# Mutations in a nanobody designed against an Enterococcus universal stress protein

The target is a universal stress protein from an unclassified Enterococcus: MNMYEKILVAVDGSKNAELALRHAVALAVKNDAELYILSIIDENAISHSSFAFSKVLAEEKELVRKEMEDHVDYAIDQGLTAVKPIVEIGNPKEYISSSVPTEENVDLIVIGATGKGRLTENAIGTTTNYVVQNAPCNVLVIKE

The starting nanobody is: EVQLVESGGGLVQAGGSLRLSCVASGIDISKEVMAWYRQPPGNERDWVATITSRKTAYADSVKGRFTVSRDNAKNTLYLQMNSLEPEDTATYYCWDAFNNIWGQGTLVTVSS

Folding the sequences together gives this model.
Amino acid sequence: MNMYEKILVAVDGSKNAELALRHAVALAVKNDAELYILSIIDENAISHSSFAFSKVLAEEKELVRKEMEDHVDYAIDQGLTAVKPIVEIGNPKEYISSSVPTEENVDLIVIGATGKGRLTENAIGTTTNYVVQNAPCNVLVIKE
Amino acid sequence: EVQLVESGGGLVQAGGSLRLSCVASGIDISKEVMAWYRQPPGNERDWVATITSRKTAYADSVKGRFTVSRDNAKNTLYLQMNSLEPEDTATYYCWDAFNNIWGQGTLVTVSS
Repeated sequence: MNMYEKILVAVDGSKNAELALRHAVALAVKNDAELYILSIIDENAISHSSFAFSKVLAEEKELVRKEMEDHVDYAIDQGLTAVKPIVEIGNPKEYISSSVPTEENVDLIVIGATGKGRLTENAIGTTTNYVVQNAPCNVLVIKE
Repeated sequence: EVQLVESGGGLVQAGGSLRLSCVASGIDISKEVMAWYRQPPGNERDWVATITSRKTAYADSVKGRFTVSRDNAKNTLYLQMNSLEPEDTATYYCWDAFNNIWGQGTLVTVSS
């Protein structure tokens, strides 16, 4: 029985995001589901100096493109045909919990417990916590 | 500005071959994730093939008959379609994943 038809996984280059990707691909293959791979460049985390902003954004876009290609290659190797990478610039909380799931009719969100930039005593990052509280569908949180 | 322009469609008899082209501007396709989709008359757009810098993948319905490739010098994506069947009749689109840009499409009609 196929429980999910459209799965979204959020990635940010962290170890937990990589584990989340691997779980999401396995679930998509098992359920014969479409997989959306979402990466968001958080422009609020980038310096507001106009001198440096455009350069930093360009470098971040290039890094994300390379990482996303690796993710698509991995999905293809696992036999997944319906893989749709999405790269956005904006607020990760909003894109993961609302914009993308609503527009694509996603029925499962897969996300790592923590992200790239922070270590906390709590095993759950602020973005993940927000997504769990606000998503319109089931959320699978991947812990190491 | 990123633009994709498809060409090479036309009328062909069953069993024939066509090669579609998708000329890109505003991007370097050698590093892009790109795909071909098709929309049969009166139906939704269906995935056909994907190409990355290292790999290709194909829908089961076209595997063994269609080949996606690119010529980086011409910044052009190709779809070689062999052993065409009437069911392959569709408007074919190329797609660039990172920019979410579609071409305008090229019509392929396969007569029985």

All structures and binding effects described here are computed predictions that await experimental testing.

## V33I

Binder V33, in CDR1, rests against target E69. Its mutation to isoleucine yields what is predicted to be a better binder, which becomes the parent for further mutation. I33 keeps the contact with E69 and also reaches target V72. The added carbon probably fills space over this hydrophobic part of the target helix.

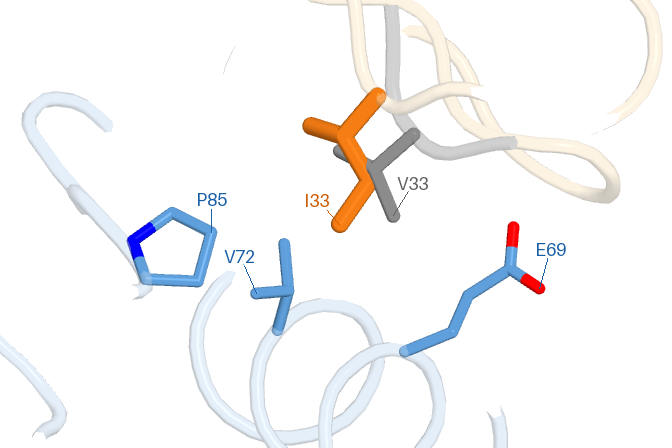
V33I is shown with the old side chain in gray, the new one in orange and target E69, V72 and P85 in blue. These views use one predicted model apiece and draw its polar contacts as dashes; the text follows the consensus of the predictions, so the two can differ.

## F98L

Binder F98, in CDR3, lies against target R65, M68 and V87. Compared with the parent, the predicted binding outcome for F98L is a wash, and the parent is kept. L98 still meets R65 and M68 but exchanges V87 for target P85, while binder E32 loses its salt bridge with R65. Leucine appears to cover this largely nonpolar patch about as well as the aromatic ring does.

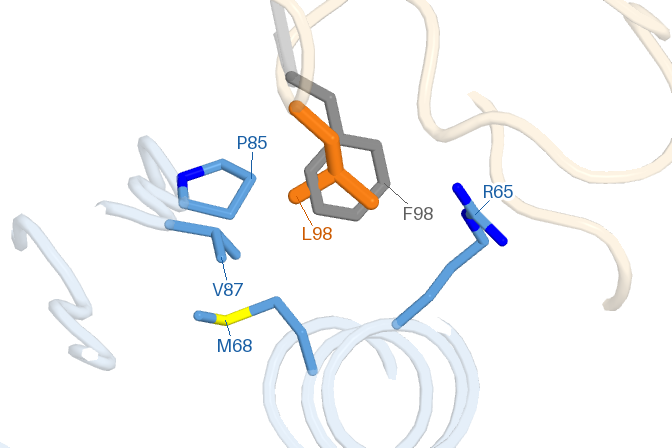
F98L is shown with target R65, M68, P85 and V87.

## S53T+F98L

Binder S53, in CDR2, hydrogen-bonds to target E69 through both backbone and side chain. Here it becomes threonine, while leucine again replaces the F98 ring at target R65, M68 and V87. S53T+F98L is predicted to be neutral for binding relative to the parent, and is not carried forward.

T53 preserves the hydrogen bonds and adds packing against E69, and L98 touches target R65 and P85. Retaining a hydroxyl on a small side chain may explain why threonine is tolerated.

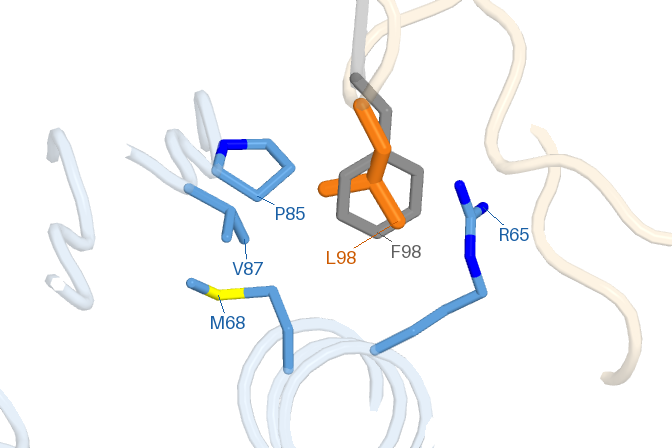
The F98L mutation of this pair appears beside target R65, M68, P85 and V87.

## Y58W+F98Y

Binder Y58, in CDR2, only grazes target T81, whereas F98 sits on target R65, M68 and V87. With Y58W+F98Y, the nanobody is expected to bind less avidly, so the parent stays.

W58 remains just as peripheral, and Y98 keeps R65 and V87 but loses M68. A hydroxyl may be unwelcome near the methionine, although this design cannot separate the two mutations.

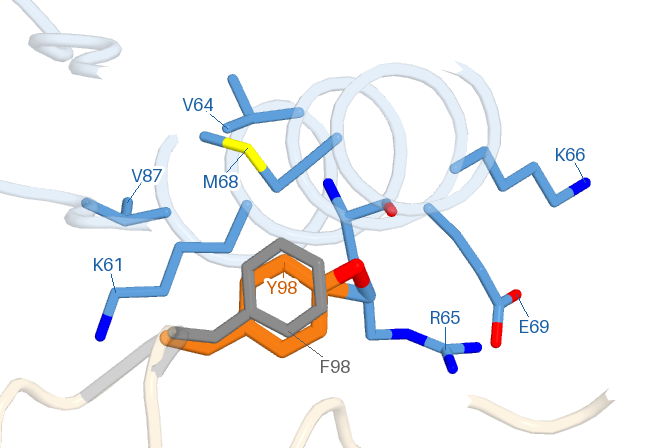
F98Y is shown with the old binder laid onto the new pose, among target residues including R65, M68 and V87.

## I33T

Threonine replaces binder I33, which contacts target E69 and V72. Computed binding comes out far weaker than for the parent, and I33 is retained. The model cannot place the nanobody reliably, so no new contacts can be described. Threonine resembles the original valine in shape but is polar, suggesting that this position needs a hydrophobic side chain.

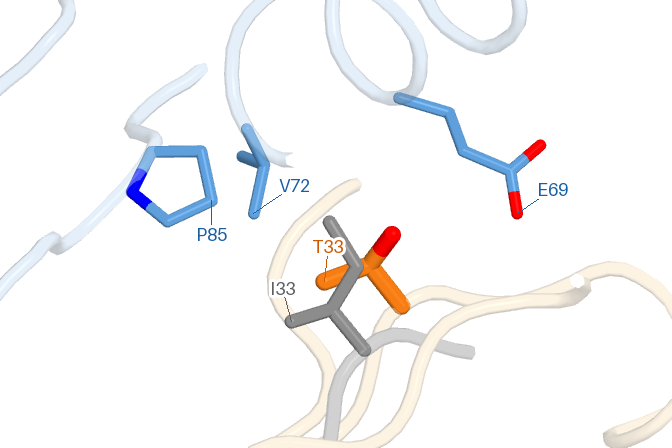
I33T is shown with target E69, V72 and P85.

## S53T

Binder S53, the hydrogen-bonding partner of target E69, now becomes threonine on its own. The prediction is that this is probably a neutral change, and the parent keeps serine. T53 makes the same hydrogen bonds and also leans on E69. That extra packing seems to add little to the polar interaction already present.

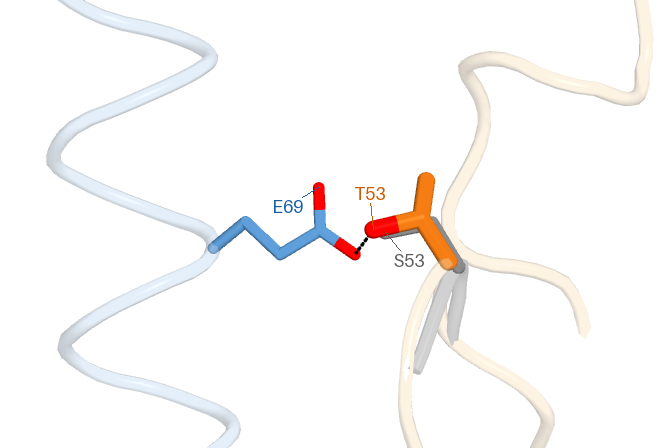
S53T is shown beside target E69.

## I33N+T52K

Binder I33 covers target E69 and V72, while T52, in CDR2, touches E69 and hydrogen-bonds to target D73. Against the parent, the predicted outcome for I33N+T52K is a large loss, and both mutations are dropped.

No dependable binding geometry emerges. Asparagine removes hydrophobic surface, and lysine, despite a charge that complements this acidic helix, may be too long for the space threonine occupies. Either could be responsible.

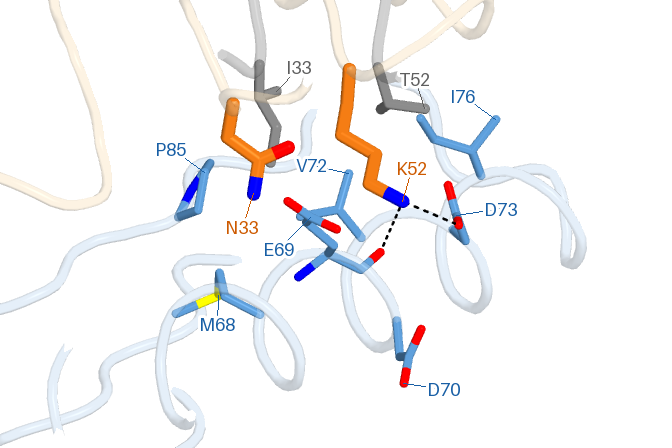
I33N+T52K is shown among target residues including E69, V72 and D73.

## F98D

Aspartate replaces the binder's F98 ring, which contacts target R65, M68 and V87. F98D is predicted to be highly detrimental to binding, and the parent is unchanged.

D98 finds no stable partner, even in the positively charged R65, although binder K31 gains a backbone hydrogen bond to that arginine. A short, charged side chain is presumably costly to bury and leaves the nonpolar patch uncovered.

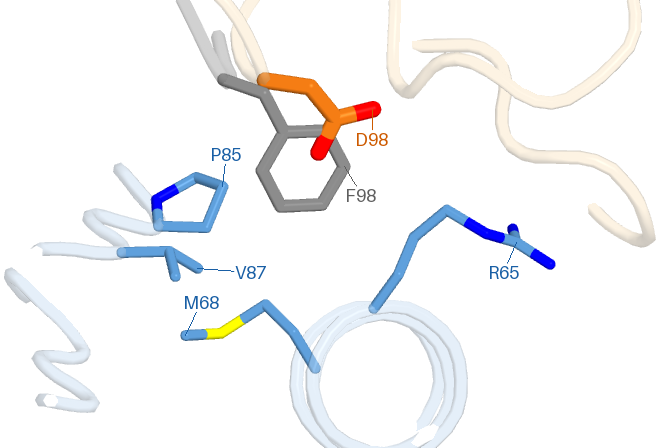
F98D is shown with target R65, M68, P85 and V87.

## F98Y

This design adds only a hydroxyl to binder F98, the ring lying on target R65, M68 and V87. In the model, the nanobody may well bind less avidly with F98Y, which is not adopted.

Y98 keeps R65 and V87 and hydrogen-bonds to the R65 backbone. However, it loses M68, and binder W95 comes away from target K84. The new bond apparently fails to repay the lost packing.

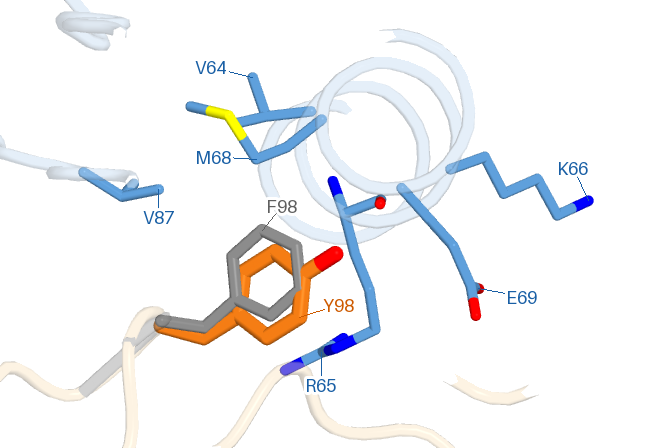
F98Y is shown with the old binder superposed on the new pose, near target residues including R65, M68 and V87.

## K31N+F98L

Binder K31, in CDR1, has no lasting contact with the target, while F98 meets target R65, M68 and V87. With K31N+F98L, predicted binding comes out stronger than for the parent. This design, which also carries V33I, becomes the new parent.

N31 merely brushes target E69, and L98 rests on target R65, M68 and P85. Since F98L alone is neutral, the gain seems to depend on K31N, by itself or together with leucine. So faint a contact does not explain it.

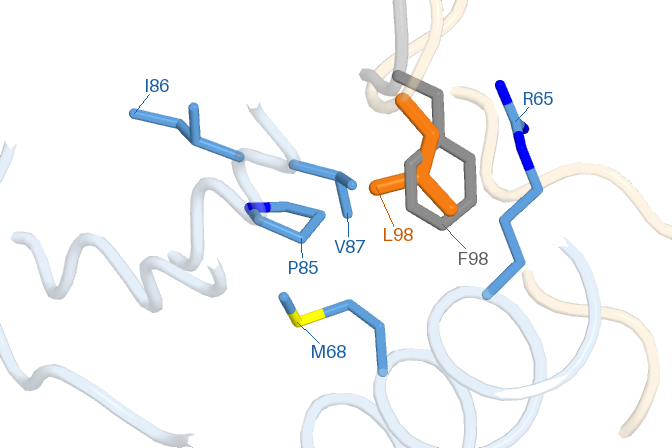
The F98L mutation of this pair appears with target R65, M68, P85, I86 and V87.

## S53Y

Tyrosine replaces binder S53, which hydrogen-bonds to target E69. The result is predicted to be a far worse binder, and serine stays.

Y53 loses the hydrogen bonds and hardly reaches E69. Binder E32 also loses its salt bridge with target R65, and binder W47 and R54 no longer pack against target A82 and E69, respectively. The bulky ring probably pushes CDR2 off the helix, disturbing more distant contacts.

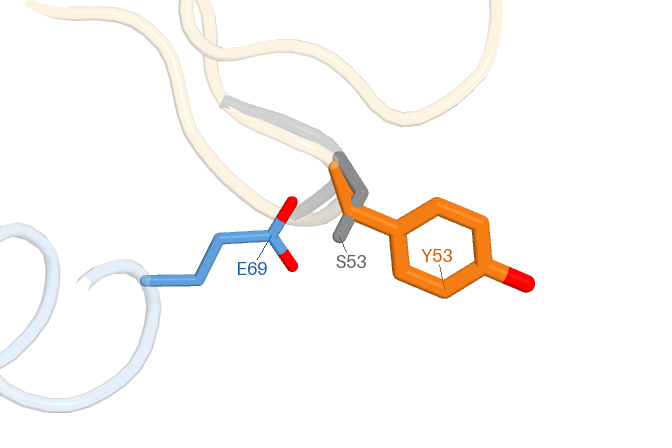
S53Y is shown beside target E69.

## S53N+L98I

In the parent, S53 bonds to target E69, and L98 covers target R65, M68 and P85. The computed binding outcome for S53N+L98I is a large loss, so the parent stands.

N53 keeps the hydrogen bonds and packs against E69, but I98 touches only R65. Binder I33 shifts from target V72 to M68, and binder N99 gains a hydrogen bond to target K61. The binder's E32 salt bridge and its W95 contact with target K84 disappear. Isoleucine branches closer to the backbone than leucine and may fit the patch poorly, though N53 could also contribute.

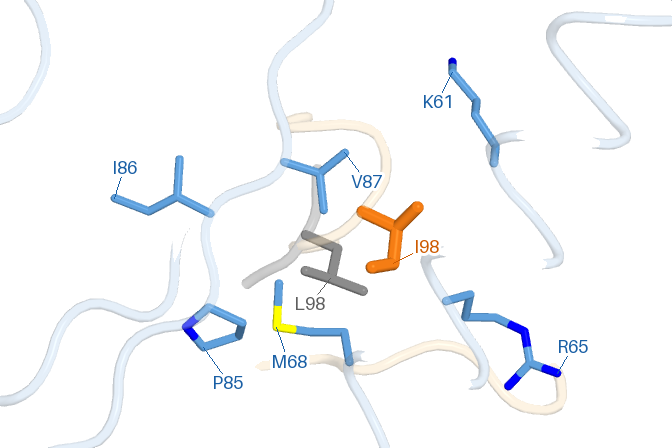
L98I is shown among target residues including R65, M68 and P85.

## T56S+W95F

Binder T56, in CDR2, skims target I76, and W95, in CDR3, lies against target K84. T56S+W95F is expected to be strongly detrimental to binding relative to the parent, and is discarded.

S56 still skims I76, but F95 makes no persistent contact. Binder I33 again trades target V72 for M68, binder L98 gains target V87, and the binder's E32 salt bridge is lost. The smaller ring may fall short of K84, but neither mutation is tested alone.

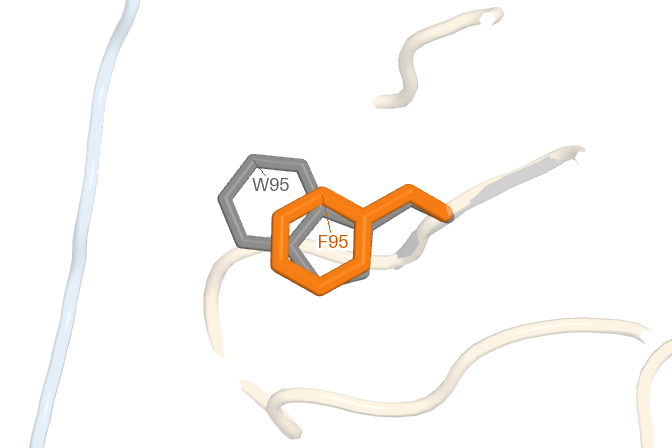
W95F is shown with the old binder laid onto the new pose and no target residue close enough to draw.

## L98V+N99S

Binder L98 contacts target R65, M68 and P85, and its CDR3 neighbor N99 lightly touches R65. With L98V+N99S, the nanobody is modelled as binding far less avidly, and the parent is kept.

V98 reaches only R65, and S99 has no stable contact. Binder I33 moves from target V72 to M68, binder R54 stops packing against target E69, and the binder's E32 salt bridge breaks. Valine shares isoleucine's early branching and may likewise fail to span the patch, although an effect of N99S cannot be excluded.

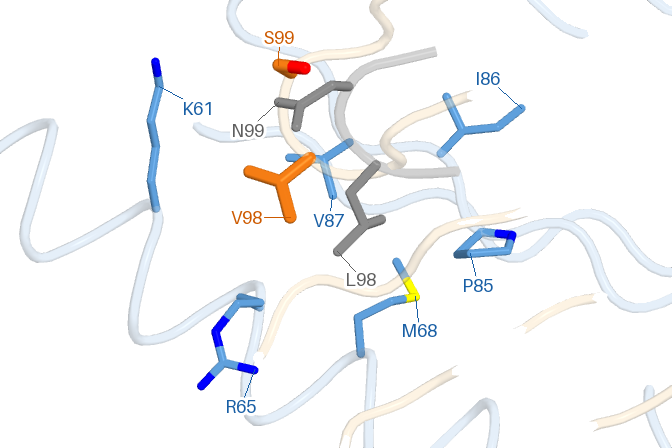
L98V+N99S is shown among target residues including R65, M68 and P85.

## K55R

Binder K55, in CDR2, lies along target D73, I76 and D77 and forms a salt bridge with D77. With K55R, predicted binding comes out weaker than for the parent, so lysine remains. R55 preserves the salt bridge and the contacts with D73 and I76 but no longer packs against D77. Its broad guanidinium group may fit less closely despite having the same charge.

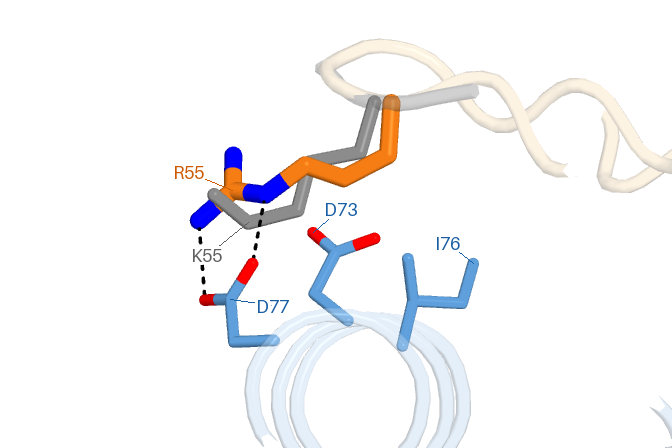
K55R is shown with target D73, I76 and D77.

## K31N+V33I+F98L

The best design overall carries K31N+V33I+F98L: EVQLVESGGGLVQAGGSLRLSCVASGIDISNEIMAWYRQPPGNERDWVATITSRKTAYADSVKGRFTVSRDNAKNTLYLQMNSLEPEDTATYYCWDALNNIWGQGTLVTVSS

It is predicted to bind far better than the starting nanobody, with moderate confidence in the modelled interface.

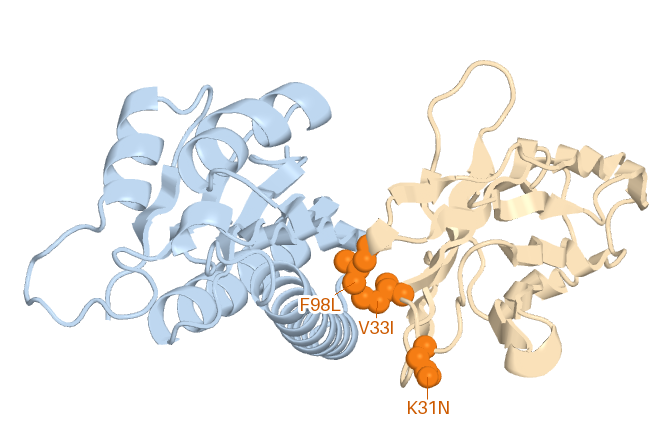
The final complex is shown with the target in pale blue, the binder in pale orange and the mutated side chains as orange spheres.

The predictions favor a binder that meets the acidic face of the target helix with polar and basic CDR2 residues. Binder T52 hydrogen-bonds to target D73, serine or threonine at binder position 53 bonds to target E69, and binder R54 pairs with target D70 and D73. At binder position 55, lysine is preferred to arginine opposite target D77.

They also favor close hydrophobic packing, with binder I33 against target V72 and P85, and leucine or phenylalanine at binder position 98 over target R65 and M68. Binder Y37, W47, W95 and A97 extend the interface across target T81, A82, K84 and P85, while binder E32 pairs with R65. Asparagine is favored at binder position 31 alongside L98, for unclear reasons.

The predictions disfavor polar residues at binder position 33, a bulky ring at 53, and aspartate or tyrosine at 98. Isoleucine or valine at 98 and phenylalanine at 95 also look risky, although that evidence comes only from paired mutations.